# Reading a nanobody interface, substitution by substitution

The starting design is a 115-residue nanobody modelled against AP-4-A phosphorylase from an unclassified Candidatus Cloacimonadota organism. All structures and binding effects described here are computed, and none is measured.

Target sequence: MNCPFCQIPEDKIIGENQHFFAIWDIHPISQGHCLIISKRHVEDFFALTPEEASSLHELAQETRELLAAKYQPKGFNLLMNCGASAGQSVFHFHLHIMPSYGGVMSGLKNIGRSLMQKFSGAL

Starting nanobody: QVQLQESGGGLVQAGGSLRLSCAASGSVSSFGRWTWYRQAPGKQREWVATMVSRNAGAYASSVEGRFTLSRDNAKNTVYLQMNSLKPEDTAVYYCNLKQGGQRYWGQGTQVTVSS

The two are predicted to dock like this:
């Protein structure tokens, strides 16, 4: 009832394999920002099994290919918040994939600012 | 071990519609990813649409709102419904399936949209 990632409608899913599915983030920090979410309700990356970790990598590669085709980003940031002090607010594993379109220094500066805005309320 | 066959191409006037099919022979995974690409003369192959869930696709901006993906799992077939066609849509359309780390390509089907 209380986990927003346990009941995602199928029409929201943009990628899937045995252990994970992907959706667009509803509050994106960049064009094409999406989430890869575990099908099993586990809290963070450290609770994944080795098989799940391999499955996560596979779906991330597939998702990167989709994003590259649709948006032609210049790079990607991958973020997993593990624990409330690190900005985790939903305790169901999810990996942020955030496409980047700027230069190296401007990208780092912009992502830092965007992450502060997105996760400032998690404290 | 998978073979893909595209069909449904042809000549159509601008504003018209075509339905492309991509049928697979062999074993198709339920997690296989289906993609349509197209290549116009003298241009690089471009991504058109990817089947991202059982009933949903992701689309290039140039075709979004006009093209729709669907599938028939019993026939191992994916369809691309192309409405409101423009001369710019003229190309050879290719179907691609990715599964098990392998990519499979069809031979392509020609779509020609006259003004």

Residues are numbered sequentially along each chain, without an antibody numbering scheme.

In the binder's CDR1, F31 lies against target E16, N17 and Q18, while R33 forms a salt bridge with target E62 and hydrogen-bonds to its backbone. In CDR2, T50 meets target L66, V52 meets I14 and L66, S53 rests on I13, and R54 pairs with E10. The backbone of binder Y59 hydrogen-bonds to target K70.

From the framework, W47 covers target A69 and K70, and E64 pairs with K70. In CDR3, K98 bridges to target E62 and E65, and R103 to E65.

## Trial 1

Q: What does K98D, a charge reversal in CDR3, do?

A: Predicted binding is far weaker, and the starting design stays. Binder K98 forms salt bridges with target E62 and E65, whereas aspartate puts a negative charge near E65. Binder R33 also loses its bridge to E62. Repulsion and lost charge pairing probably both contribute.

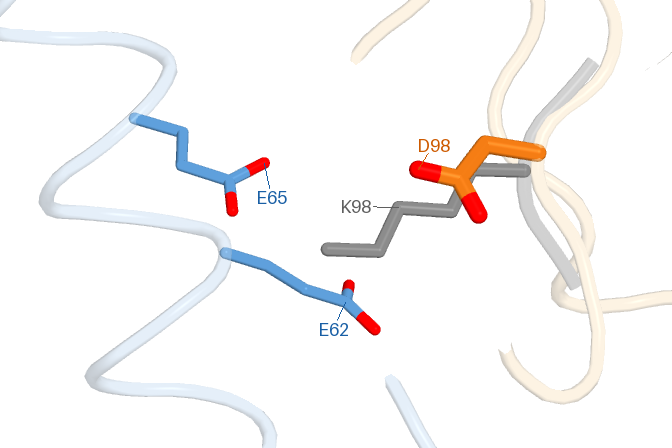
K98D beside target E62 and E65, with the old side chain gray, the new one orange and target residues blue. Dashes in these pictures mark polar contacts in a single prediction; some don't hold up in repeat predictions, and the text doesn't count them.

## Trial 2

Q: How does S53N in CDR2 fare?

A: It ranks better and is carried forward. Serine rests against target I13, while asparagine only grazes I13 and I14. Its amide can both donate and accept hydrogen bonds, but these modelled contacts do not explain the gain.

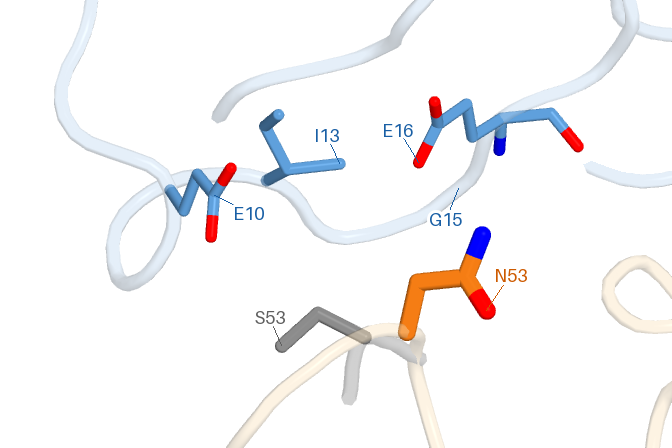
S53N with target E10, I13, G15 and E16.

## Trial 3

Q: What happens when N55R and A56N enter CDR2 together?

A: The result is a better predicted binder, and both substitutions are kept. Neither original residue touches the target consistently. Now R55 forms a salt bridge with target D11, and N56 hydrogen-bonds to its backbone. Engaging this exposed acid plausibly helps, though neither substitution can be credited alone.

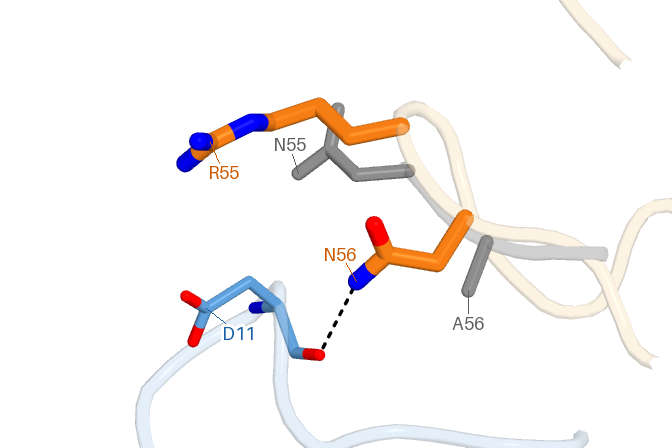
N55R and A56N near target D11.

## Trial 4

Q: How does the CDR2 pair T50I and Y59R compare with the best design so far?

A: It ranks far worse and is dropped. Beforehand, binder T50 touches target L66 and the Y59 backbone bonds to target K70. The variant has no reliable placement on the target. Isoleucine might crowd L66, or arginine might be repelled by K70, but the two cannot be separated.

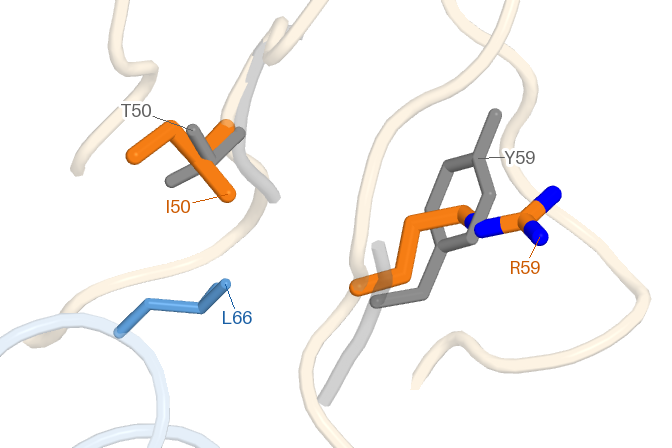
T50I and Y59R, with target L66.

## Trial 5

Q: What comes of adding a hydroxyl in CDR1 with F31Y?

A: Predicted binding is about the same, so F31 stays. Tyrosine keeps the ring's contacts with target E16, N17 and Q18 and adds a hydrogen bond to target K39. An exposed bond may gain little because it replaces bonds to water.

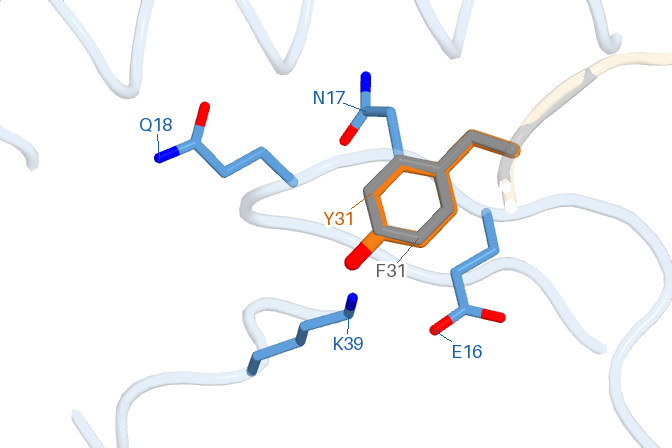
F31Y among target E16, N17, Q18 and K39.

## Trial 6

Q: What is the effect of R54K in CDR2?

A: The ranking barely moves, and R54 is retained. Lysine, like arginine, lies along target E10 and forms a salt bridge with it. Either long, positive side chain seems to suit this glutamate.

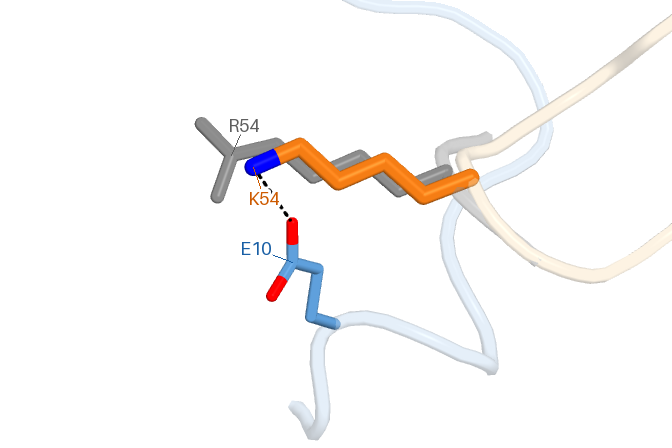
R54K beside target E10.

## Trial 7

Q: What follows from combining F31A and R33D in CDR1?

A: This is a far poorer predicted binder, and both are discarded. In the best design so far, F31 covers target E16 to Q18, while R33 pairs with target E62 and now bonds to the I14 backbone. The variant cannot be positioned with confidence. Losing the ring and bringing an acid toward E62 are both plausible causes.

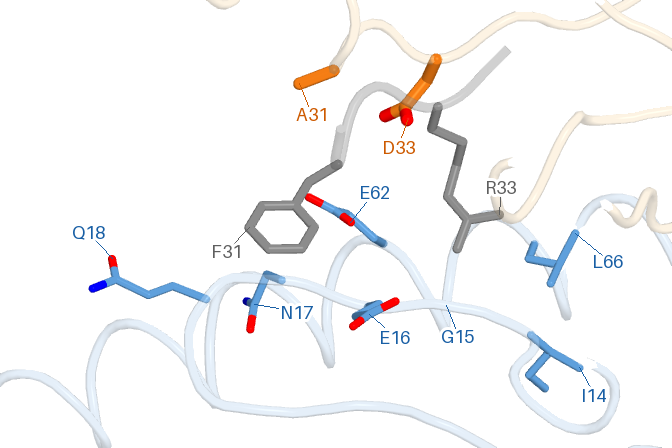
F31A and R33D, with target I14, E16, N17, Q18 and E62.

## Trial 8

Q: Where do F31N in CDR1 and N56W in CDR2 leave the design?

A: It ranks far worse, so neither is adopted. N31 only brushes target E16 and N17, where phenylalanine makes fuller contact. W56 leans on target I14, giving up asparagine's bond to the D11 backbone. The missing ring, the added bulk, or both could be responsible.

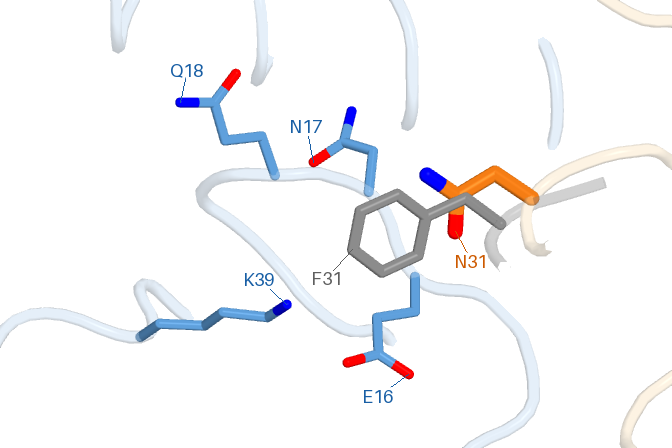
F31N with target E16, N17, Q18 and K39.

## Trial 9

Q: What does N53S, a return to the original CDR2 residue, do?

A: Predicted binding is weaker, and N53 stays. In the current design, asparagine nestles against target D11 and hydrogen-bonds to the D11 and I13 backbones. Serine merely rests on I13, and binder R55 loses its bridge to D11.

New bonds from binder V52 to target G15, and from binder N56 to target I13, do not compensate. With trial 2, this suggests that asparagine helps seat the loop.

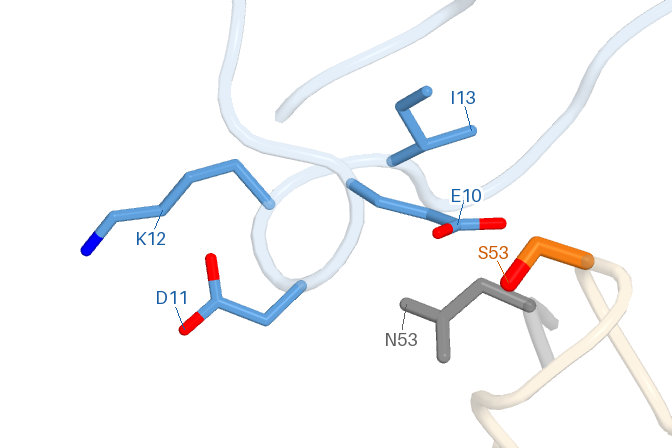
N53S with target E10, D11, K12 and I13.

## Trial 10

Q: How does V52L in CDR2 turn out?

A: It ranks better and becomes the best design so far. By this stage valine contacts only target I14, while leucine reaches both I14 and L66. Its extra carbon probably fills the space between these hydrophobic side chains more fully.

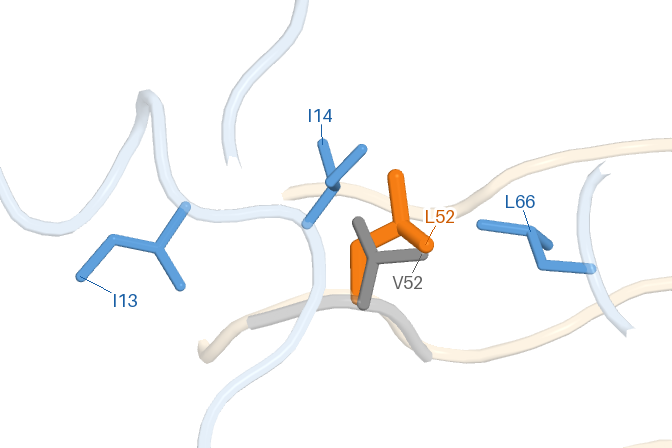
V52L with target I13, I14 and L66.

## Trial 11

Q: What about L52R at the same position?

A: The design becomes a far poorer predicted binder, so leucine remains. Leucine spans target I14 and L66, but the arginine variant finds no dependable binding arrangement. A charge is probably costly to bury against this nonpolar patch.

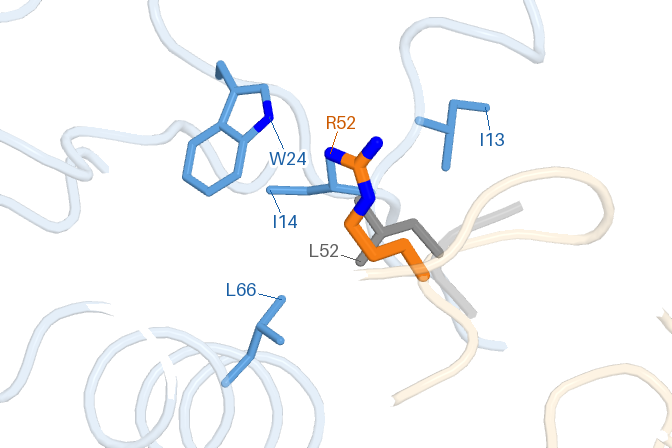
L52R with target I13, I14, W24 and L66.

## Trial 12

Q: And what does L52Y do there?

A: Predicted binding is much weaker, and L52 is kept. Tyrosine lies against target I13 and I14, losing leucine's contact with L66. Its rigid ring and polar tip seem to fit this space poorly.

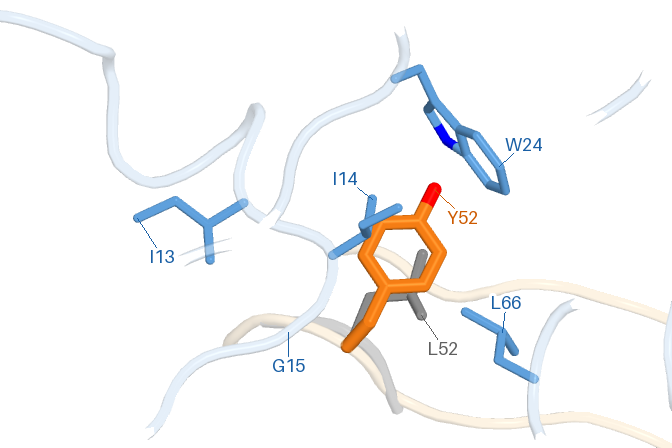
L52Y with target I13, I14, G15, W24 and L66.

## Trial 13

Q: What happens when R103N removes a charge from CDR3?

A: The design ranks about the same, and R103 stays. Arginine's salt bridge to target E65 disappears, and asparagine makes no lasting contact. That bridge appears dispensable, perhaps because binder K98 also pairs with E65.

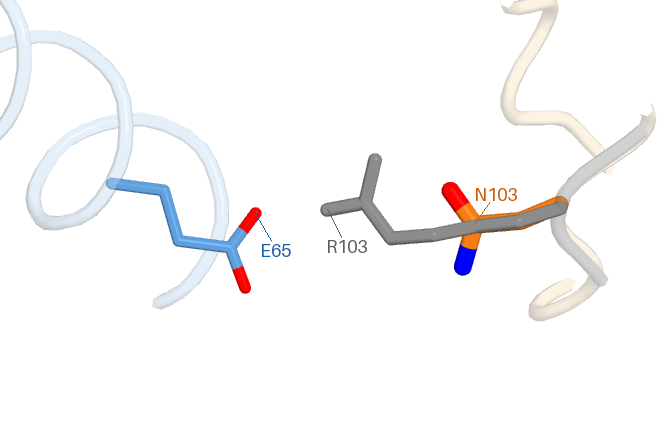
R103N near target E65.

## Trial 14

Q: How do R33T in CDR1 and R54H in CDR2 perform together?

A: They rank far worse and are set aside. T33 hydrogen-bonds to target E62, but arginine's salt bridge and its bond to the I14 backbone are gone. H54 touches target E10 and I13 and bonds to the I13 backbone, without bridging to E10.

Elsewhere, binder N53 loses its hold on target D11, while binder K98 regains its bridge to E62. Removing positive charge from an acidic interface is a likely cause, though each substitution's share is unknown.

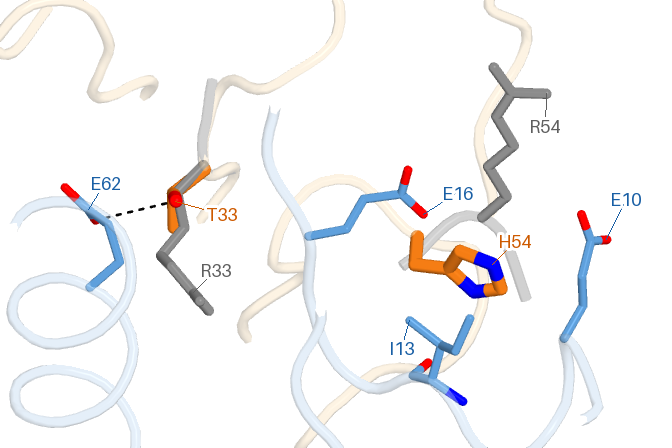
R33T and R54H with target E10, I13, E16 and E62, the old binder laid onto the new pose.

## Trial 15

Q: What does N56T do in CDR2?

A: Predicted binding is essentially unchanged, and N56 remains. Asparagine hydrogen-bonds to the backbone of target D11, while threonine only skims that residue. This particular bond therefore seems to contribute little.

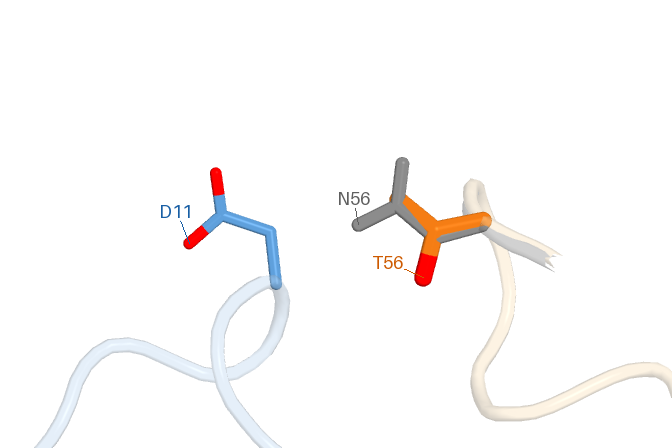
N56T beside target D11.

## Trial 16

Q: How does the neighbouring substitution R55Y compare?

A: It ranks level with the best design so far, which keeps R55. Arginine now has only a faint contact with target D11, while tyrosine lies against E10 and D11. The position apparently needs no positive charge in this design.

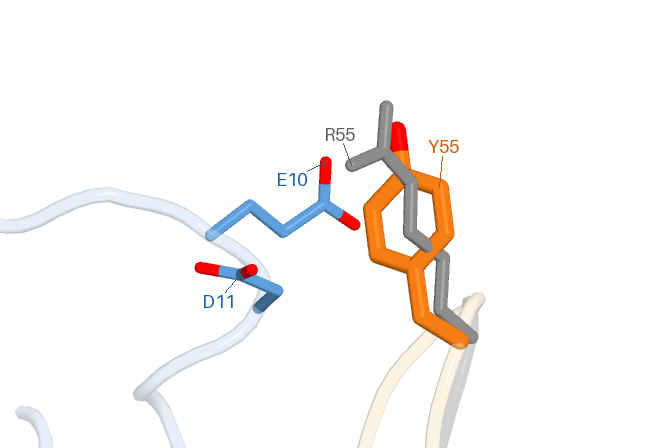
R55Y beside target E10 and D11.

## Trial 17

Q: What is the result of R103K in CDR3?

A: It is about as good a predicted binder, and arginine stays. The salt bridge to target E65 gives way to a glancing lysine contact. As in trial 13, losing the bridge has little apparent cost.

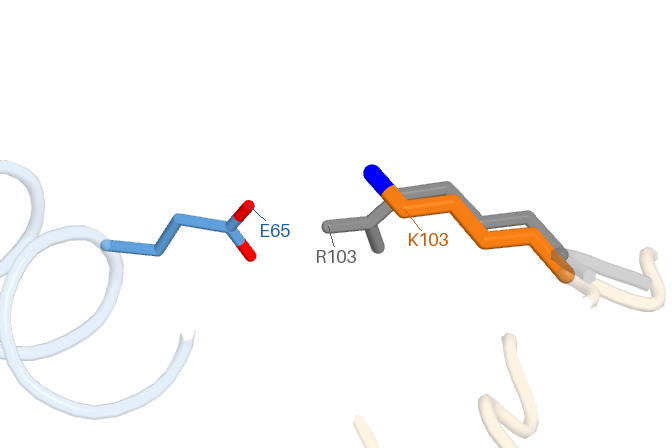
R103K near target E65.

## Trial 18

Q: What does L52F do in CDR2?

A: The variant ranks worse, and leucine is retained. Phenylalanine keeps the contacts with target I14 and L66 and adds W24. However, binder N53 trades its hold on target D11 for a bond to the E10 backbone, and binder R54 no longer lies along E10. The larger ring may displace the loop.

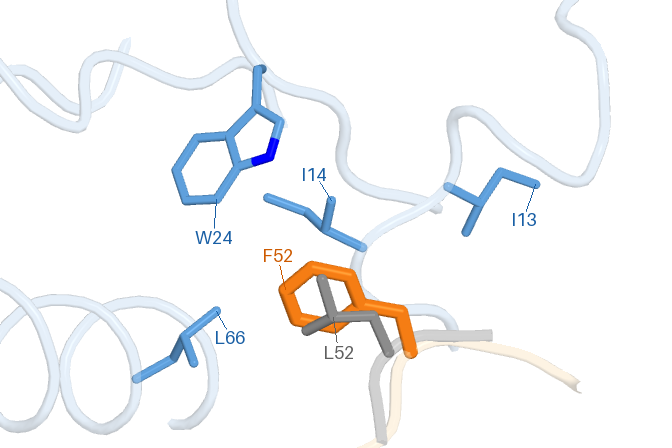
L52F with target I13, I14, W24 and L66.

## The final design

The overall best comes from trial 10 and carries V52L, S53N, N55R and A56N, all in CDR2. It ranks far better than the start, and its interface is predicted with confidence.

Final nanobody: QVQLQESGGGLVQAGGSLRLSCAASGSVSSFGRWTWYRQAPGKQREWVATMLNRRNGAYASSVEGRFTLSRDNAKNTVYLQMNSLKPEDTAVYYCNLKQGGQRYWGQGTQVTVSS

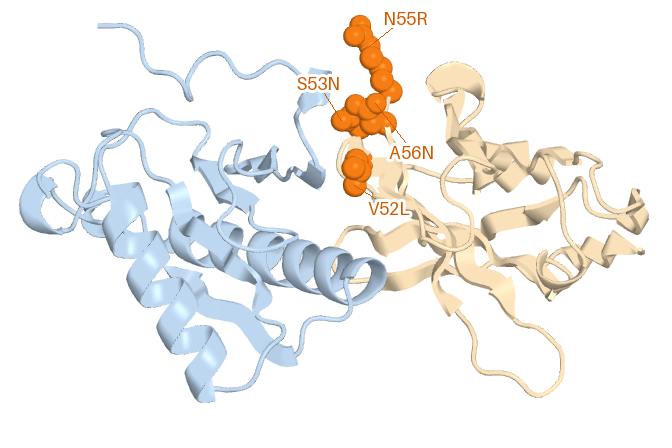
The whole final complex, with the target pale blue, the binder pale orange and side chains that differ from the start as orange spheres.

## What this target wants

The predictions favor a medium-sized aliphatic side chain at binder position 52, between target I14 and L66. Leucine does best, valine and phenylalanine less well, and tyrosine and arginine far worse. Beside it, they favor asparagine over serine at 53, bonding to the target backbone at D11 and I13.

They also favor positive charge facing the target's acids, with binder K98 at E65, R33 at E62, and arginine or lysine at 54 against E10. The clearest evidence is against aspartate at 98, since losses at 33 and 54 come only in paired substitutions.

At binder position 31, phenylalanine and tyrosine serve equally against target E16 to Q18, while smaller residues appear only in poorly ranked pairs. Binder W47, T50, Y59 and E64 complete the interface around target L66, A69 and K70, though none is tested alone. Positions 55, 56 and 103 tolerate the single substitutions tried.

The predictions argue against acids facing target E62 and E65, against charge or aromatic bulk at binder position 52, and against changing T50 and Y59 together to isoleucine and arginine.